Q: The target is ribosomal protein S18 acetylase RimI-like enzyme: MKIKVRKAVESDSENIWRLMKELAIFEKYDDSFAITPQIVRESGFRKTPPDFHCLVSEFNDEISGILVYYFLPFTALNKPAIYLKELIVDKKYRGQKIGEHLMNALRKEAEINNCCQIKWTVAPWNESGQQFYKKLGAKENIDWLHYEWDIQKTAANKN

The starting minibinder is: MDFEYELEVEPLPEEEGLRRLRNTVRASNGSSMTLIRVTTDPDEVERFIDSMLPFLDAFFDSLQ

Here is the predicted structure of the unmutated complex.
């Protein structure tokens, strides 16, 4: 058994897209999933600076998971932070600690970049994910409410 | 600078239950560190897998 974690490269774009699409289907938001493999290539690997950063995992030389993140460069601590956008483990490779390996690599990425923290959200129904993150030493932050302003209606009315 | 992290657990034919455990971290500047253990003890295999962060800390300290 071999687990590798590394920065994604452009040739990973099809596998990155596949995992994102499979998650969208599983969580039933695939009707609004607008990302294509070409969008992954352009946004992640051909743009400077890229729109997102990505780590990939390989289990016995097959892509087994991805971790998508952003830098938040300006914080009150005068240090950057990382926002963890997605952690996706291919269901056929679950139970192999792939999520843990990806998170450990992200933690080192944050340290190398002098980040003050890594921030993300977890669905309230995802009890196993919450337990996983607590085991890693992460803590729930309940000090702030998340608010949203829906702008998509403006884009949909362009007819 | 980019990093590559590799964990390998390989069964060895010399003895039933014998495993070679290998943790490797490689930096794009050519620096690397490898930790190897050989054991028949499944608890030691689990501890080796669980000790990844201390191993990584040692490598990153060595880059200073």
């Amino acid at each position: 058994m071999k687990i590798k974690v590394r920065k994604a490269v452009e040739s990973d774009s099809e596998n990155i897209w596949r995992l994102m699409k499979e998650l969208a289907i599983f969580e039933k938001y695939d009707d609004s999933f607008a990302i294509t493999p070409q969008i992954v290539r352009e946004s992640g690997f051909r743009k400077t600076p890229p729109d997102f950063h990505c780590l990939v995992s390989e289990f016995n030389d097959e892509i087994s998971g991805i971790l998508v993140y952003y830098f938040l460069p300006f914080t009150a601590l005068n240090k950057p932070a990382i926002y963890l956008k997605e952690l996706i483990v291919d269901k056929k490779y679950r139970g192999q600690k792939i999520g843990e390996h990806l998170m450990n690599a992200l933690r080192k990425e944050a340290e190398i970049n002098n980040c003050c923290q890594i921030k993300w959200t977890v669905a309230p129904w995802n009890e196993s994910g919450q337990q996983f993150y607590k085991k890693l030493g992460a803590k729930e932050n309940i000090d702030w409410l998340h608010y949203e302003w829906d702008i998509q209606k403006t884009a949909a009315n362009k007819n | 600078m980019d990093f590559e992290y590799e964990l390998e657990v390989e069964p060895l034919p010399e003895e039933e239950g014998l495993r070679r455990l290998r943790n490797t971290v490689r930096a794009s500047n050519g620096s690397s560190m490898t930790l190897i253990r050989v054991t028949t003890d499944p608890d030691e295999v689990e501890r080796f897998i669980d000790s990844m962060l201390p191993f990584l800390d040692a490598f990153f300290d060595s880059l200073q």

A: All structures and binding effects here are computed, not measured.

Q: The first design makes binder edits E6Q, E8K and E46D. Glu6 rests against target Lys2, Glu8 grazes target Met1 and Lys2, and Glu46 forms a salt bridge with target Lys97. What happens?

A: The combination is predicted to be beneficial and becomes the template for further edits. Lys8 joins Gln6 against target Lys2, while the shorter Asp46 loses the bridge. Binder Phe3 gains target Ala105 and Lys108, and binder Glu4 gains target Arg6, though binder Tyr5 stops packing against target Val5 and Ala105. A reseated strand may explain the gain, but no single edit can be credited.

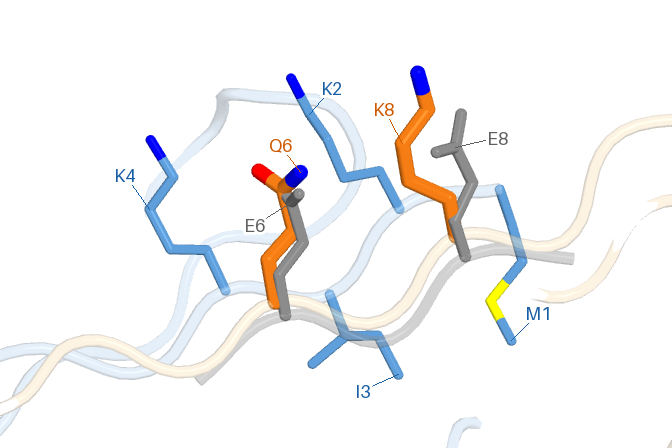
E6Q and E8K, with old side chains gray, new ones orange, and target Met1 to Lys4 blue. Dashes in these pictures mark polar contacts in a single prediction; the text goes by what most predictions agree on, which may be fewer bonds.

Q: What about M52L, L53Y and F60W in the binder's helix? Met52 touches target His101, Asn104 and Ala105; Leu53, target Asn104 and Arg107; Phe60, target Lys108 and Ile112.

A: The modelled interaction gets much weaker, with no reliable placement. The larger rings may crowd the target's helix.

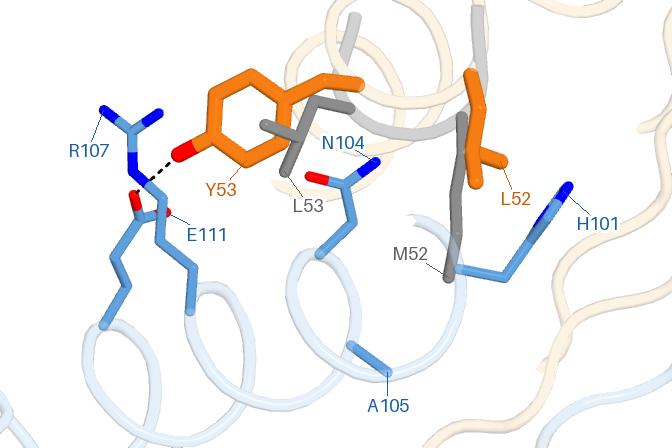
L53Y and M52L near target His101, Asn104 and Arg107.

Q: And V9W alone? Val9, on the binder's strand, meets target Met1 through packing and a backbone hydrogen bond.

A: It is predicted to be strongly deleterious, leaving the binding mode uncertain. Tryptophan is probably too bulky for this end of the paired strands.

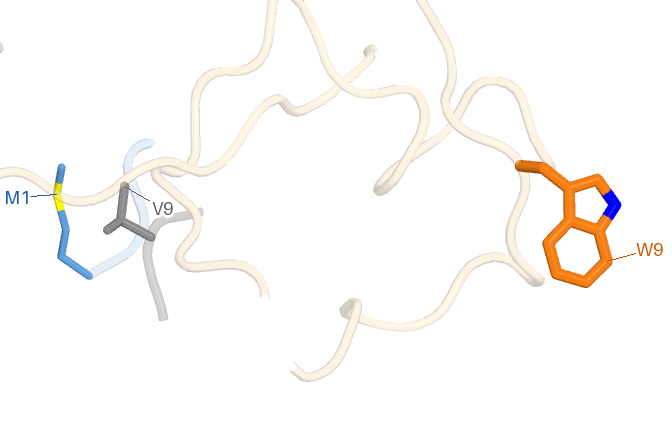
V9W beside target Met1, overlaid on the template's pose.

Q: Next come D2T, L7F, I49L and D50L. Asp2 and Asp50 form salt bridges with target Lys7 and Lys97 respectively. Leu7 pairs with target Ile3, while Ile49 touches target Met1 and hydrogen-bonds through its backbone to target His101.

A: The modelled interaction weakens sharply, and no clear complex emerges. Removing both acids may contribute, as may reshaping the hydrophobic contacts.

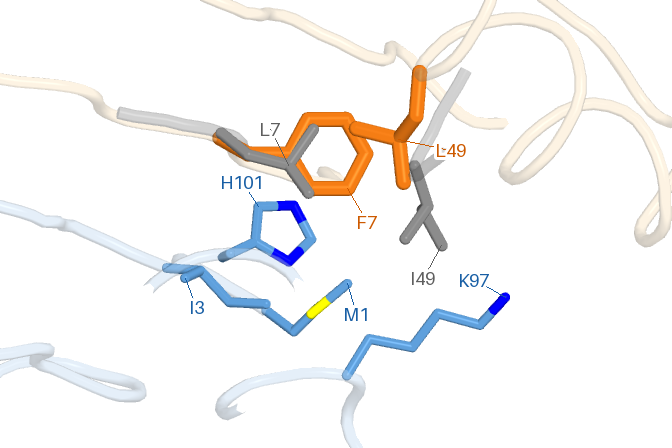
L7F and I49L superimposed near target Met1, Ile3 and His101.

Q: How do D2E, D57T and F60V fare? Loop residue Asp2 bridges to target Lys7, Asp57 bridges to target Lys108 near target Glu111, and Phe60 covers target Lys108 and Ile112.

A: They are predicted to be highly deleterious, with no dependable pose. Losing both the acid and the ring around target Lys108 may outweigh any relief from repulsion by target Glu111.

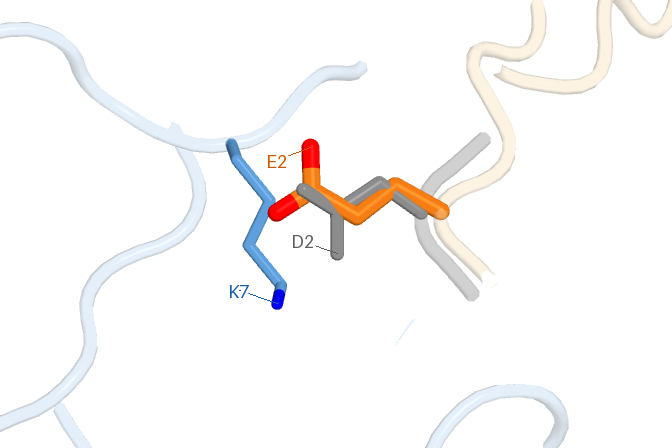
D2E overlaid beside target Lys7.

Q: What of F3Y, L7R and K8R along the strand? Phe3 lies against target Ala105, Lys108 and Ile112, Leu7 against target Ile3, and Lys8 against target Lys2.

A: The modelled interaction becomes far weaker and its geometry unclear. Arg7 is a plausible cause, bringing charge to a hydrophobic contact.

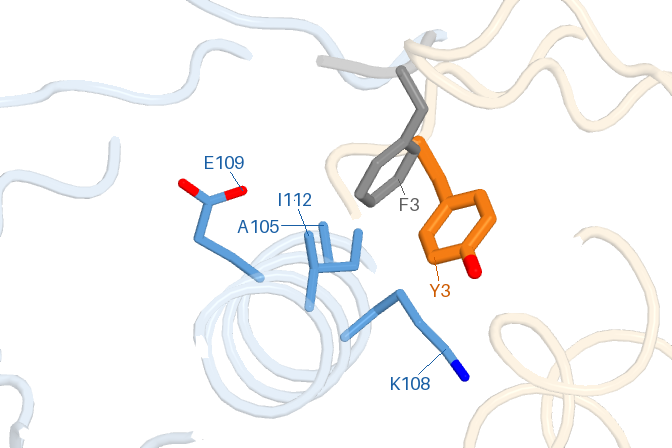
F3Y superimposed among target Ala105, Lys108 and Ile112.

Q: Does D50E alone matter? Asp50 leans on target Lys97 and forms a salt bridge with it.

A: The edit is predicted to be strongly deleterious, and the binder has no convincing placement. Charge is unchanged, so side-chain length may matter, though the contacts don't explain so large an effect.

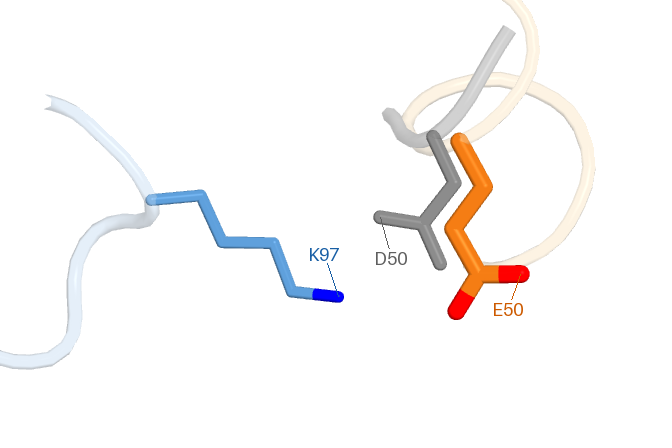
D50E overlaid beside target Lys97.

Q: And Y5T, I49S and D50P? Tyr5 pairs with target Val5 and touches target His101, Ile49 meets target Met1 and His101, and Asp50 bridges to target Lys97.

A: The modelled interaction gets much weaker, without a settled pose. Smaller polar residues probably give up packing, and proline removes the acid and may distort the helix.

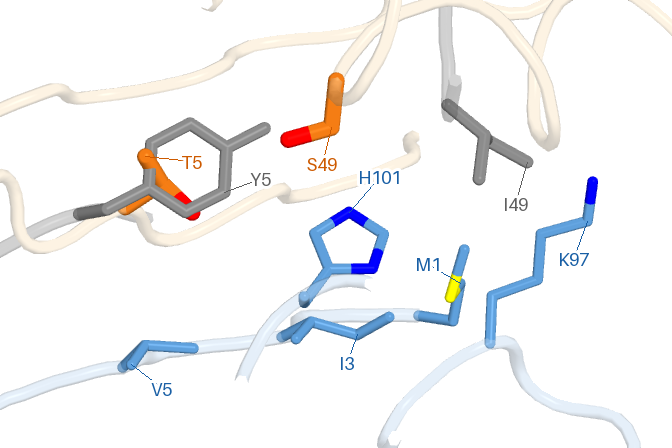
I49S and Y5T superimposed near target Met1, Val5 and His101.

Q: Now M1L, Y5W, M52V and D57W. Binder Met1 skims target Glu109 and Ile112, Tyr5 and Met52 share target His101, and Asp57 bridges to target Lys108.

A: This set is predicted to be highly deleterious, and its contacts cannot be trusted. The missing acid and altered fit around target His101 could both contribute.

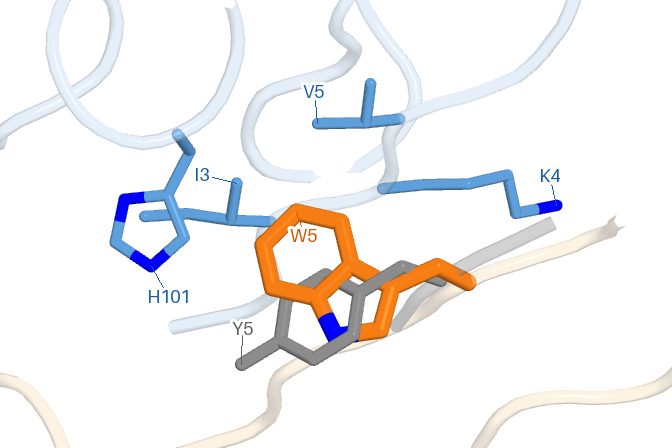
Y5W overlaid near target Val5 and His101.

Q: What does K8E do, reversing the binder's charge beside target Lys2?

A: The modelled interaction weakens greatly. Glu8 still touches that lysine, but the strand's earlier packing returns. Binder Tyr5 regains target Val5 and Ala105, and binder Leu7 regains target His101, while binder Phe3 and Glu4 lose their added contacts. The cost may reflect this shift in the present template, since charge alone would favor glutamate.

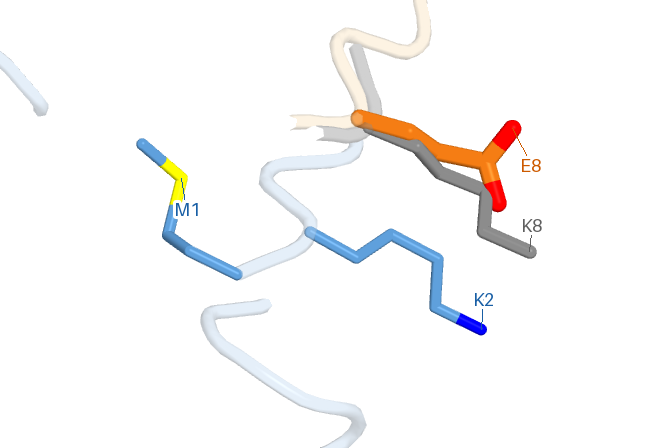
K8E beside target Met1 and Lys2.

Q: How about Y5L, L7I and V9L? The old residues form backbone hydrogen bonds with target Val5, Ile3 and Met1 respectively.

A: They are predicted to be strongly deleterious, with no reliable arrangement. The replacements are all hydrophobic, suggesting that strand pairing also depends on side-chain shape.

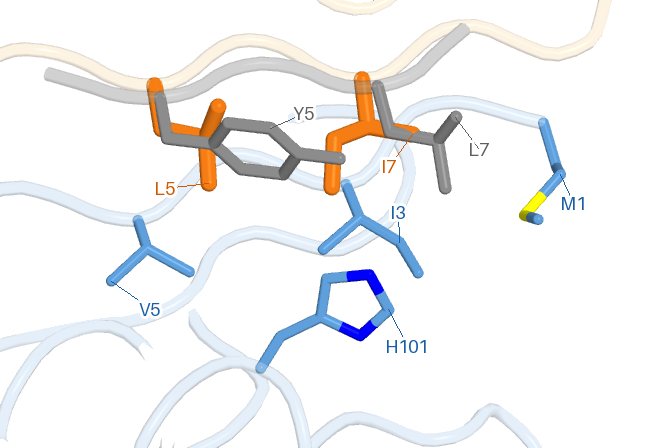
L7I and Y5L superimposed near target Ile3, Val5 and His101.

Q: What about K8L, M52F, L53F and D57E? Lys8 touches target Lys2, Met52 and Leu53 flank target Asn104, and Asp57 bridges to target Lys108.

A: The modelled interaction gets far weaker. The edited positions keep their partners, and Phe53 adds target Lys108, but target His101 loses its packing with binder Tyr5 and its hydrogen bond with binder Ile49. The rigid Phe52 ring may disturb that histidine.

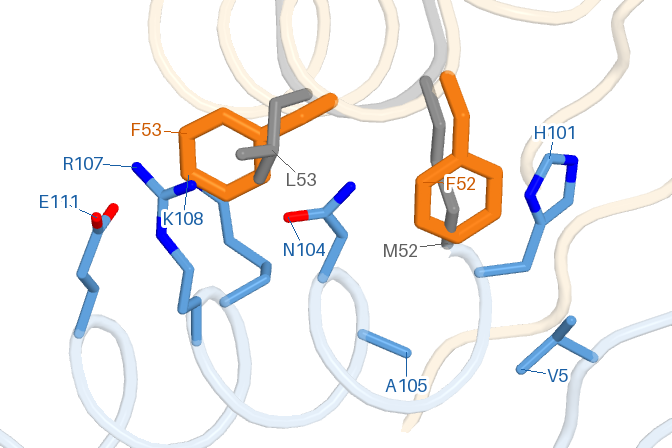
M52F and L53F near target His101, Asn104, Arg107 and Lys108.

Q: And Q6E, restoring the original residue where Gln6 rests on target Lys2?

A: It is predicted to be beneficial, and this design becomes the template. Glu6 keeps the same contact. Attraction to the lysine probably helps, although no salt bridge appears.

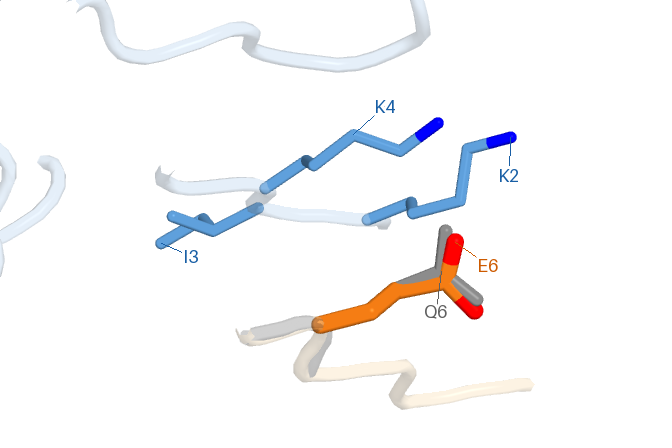
Q6E beside target Lys2, Ile3 and Lys4.

Q: Next are F3Y, E6L, L7R and L53F. Phe3 touches target Ala105, Lys108 and Ile112; Glu6, target Lys2; Leu7, target Ile3; Leu53, target Asn104 and Arg107.

A: The modelled interaction becomes much weaker, with the pose unresolved. Likely costs are losing the acid at position 6 and placing arginine at a hydrophobic site.

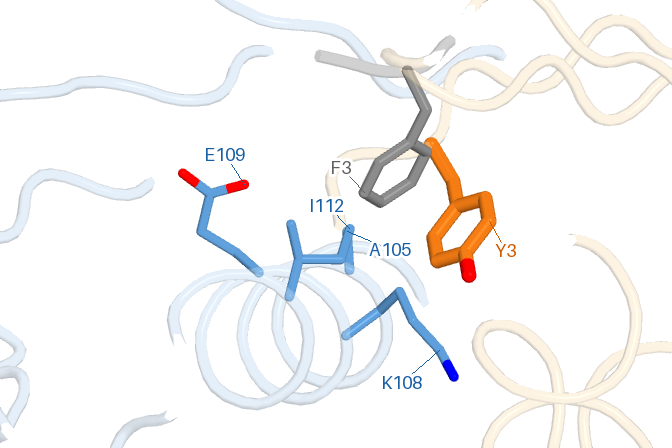
F3Y overlaid among target Ala105, Lys108 and Ile112.

Q: What happens with L56F, D57A and F60W? All the old residues contact target Lys108, Asp57 through a salt bridge.

A: The design is predicted to be highly deleterious and lacks a credible placement. Alanine cannot form the bridge, and bigger rings may crowd the lysine.

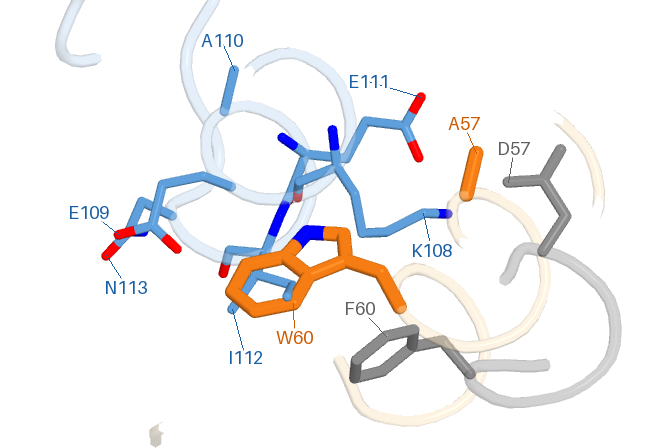
D57A and F60W superimposed near target Lys108, Glu111 and Ile112.

Q: And Y5V, E6Y, M52N and L56Q? Tyr5 and Met52 meet target His101, Glu6 meets target Lys2, and Leu56 lies along target Lys108.

A: The modelled interaction weakens sharply, leaving no clear binding mode. Polar amides probably replace the helix's hydrophobic side chains poorly, though the strand edits may also matter.

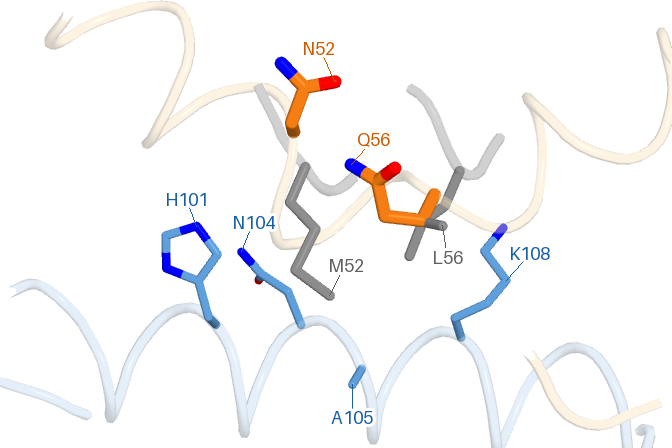
L56Q and M52N overlaid near target His101, Asn104 and Lys108.

Q: How do Y5W, E6F, K8R and F60Y fare? Tyr5 touches target His101, Glu6 touches target Lys2, Lys8 now only grazes target Met1 and Lys2, and Phe60 covers target Lys108 and Ile112.

A: They are predicted to be strongly deleterious, with uncertain geometry. Extra aromatic bulk and the lost acid are possible reasons.

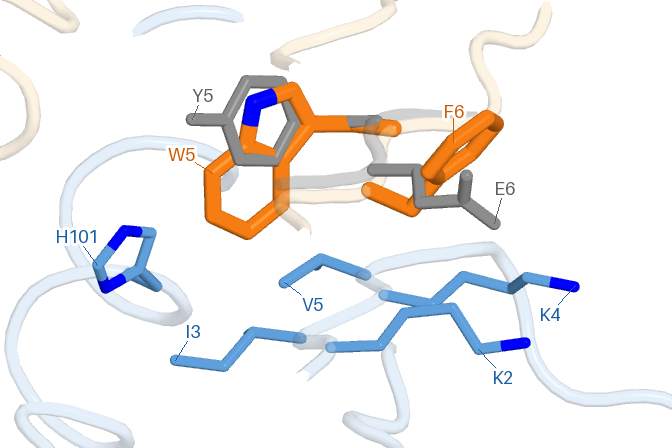
Y5W and E6F superimposed near target Lys2, Val5 and His101.

Q: What about K8E, V9I, E16P and D46E? Lys8 skims target Met1 and Lys2, Val9 pairs with target Met1, and Glu16 and Asp46 have no lasting target contact.

A: The modelled interaction gets stronger, making this the template. Glu46 restores the bridge to target Lys97, Ile9 keeps valine's contacts, and Glu8 stays peripheral. Pro16 makes no steady contact but may stiffen its loop, while isoleucine may fill its site better. K8E alone is predicted to be deleterious in the earlier template, so its cost is either outweighed here or dependent on context.

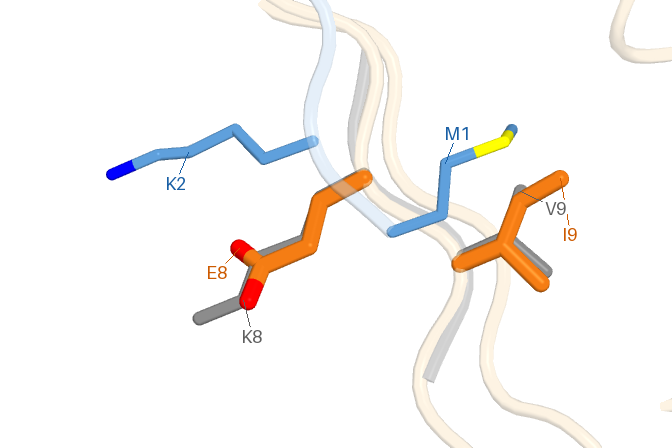
V9I and K8E beside target Met1 and Lys2.

Q: And E4H, I9P and I49V? Glu4 bridges to target Lys4 and touches target Arg6, Ile9 pairs with target Met1, and Ile49 contacts target Met1, Lys97 and His101.

A: They are predicted to be highly deleterious, with no trustworthy pose. Proline lacks the backbone NH used in strand pairing, which may compound the loss of the salt bridge.

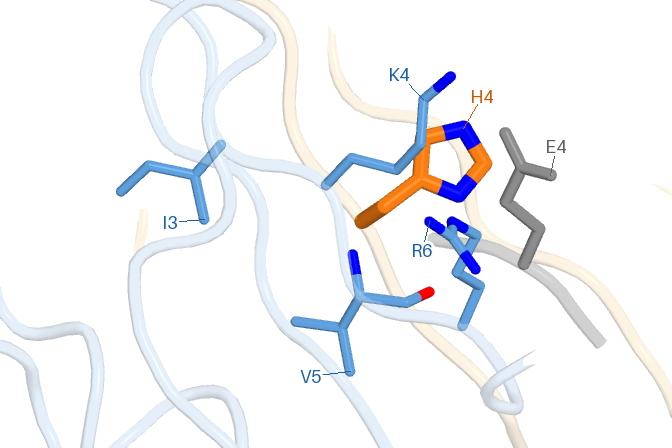
E4H overlaid near target Lys4 and Arg6.

Q: Which design is best overall?

A: The current template, whose modelled interaction is far stronger than the start's: MDFEYELEIEPLPEEPGLRRLRNTVRASNGSSMTLIRVTTDPDEVERFIDSMLPFLDAFFDSLQ

Positions 6, 8 and 46 have all reverted, so the net gain belongs to V9I and E16P, which no design separates.

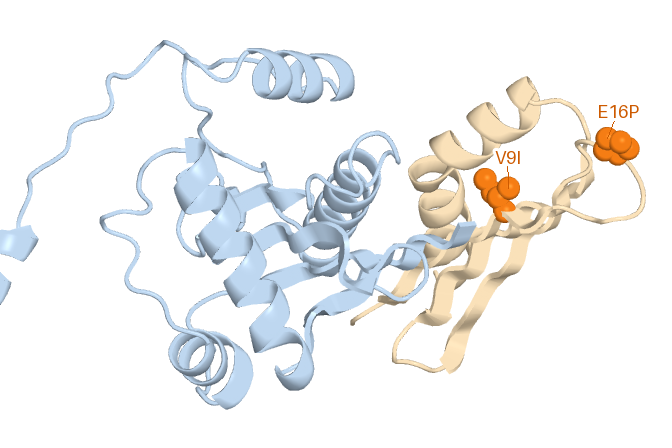
The final complex, with the target pale blue, the binder pale orange, and side chains differing from the start as orange spheres.

Q: What does this target want from a binder?

A: The predictions favor a strand pairing Tyr5, Leu7 and Ile9 with target Val5, Ile3 and Met1. Binder Phe3, Ile49, Met52, Leu53, Leu56 and Phe60 supply hydrophobic packing along the target's helix. Acids suit the surrounding lysines: binder Asp2, Glu4 and Glu6 face target Lys7, Lys4 and Lys2, binder Glu46 and Asp50 face target Lys97, and binder Asp57 faces target Lys108. Proline is accepted at loop position 16.

They disfavor tryptophan at binder position 9 and glutamate at 50. Less certainly, because those edits come in groups, they also disfavor larger rings, polar or charged replacements for hydrophobic contacts, lost acids, and proline in the contacting strand or helix.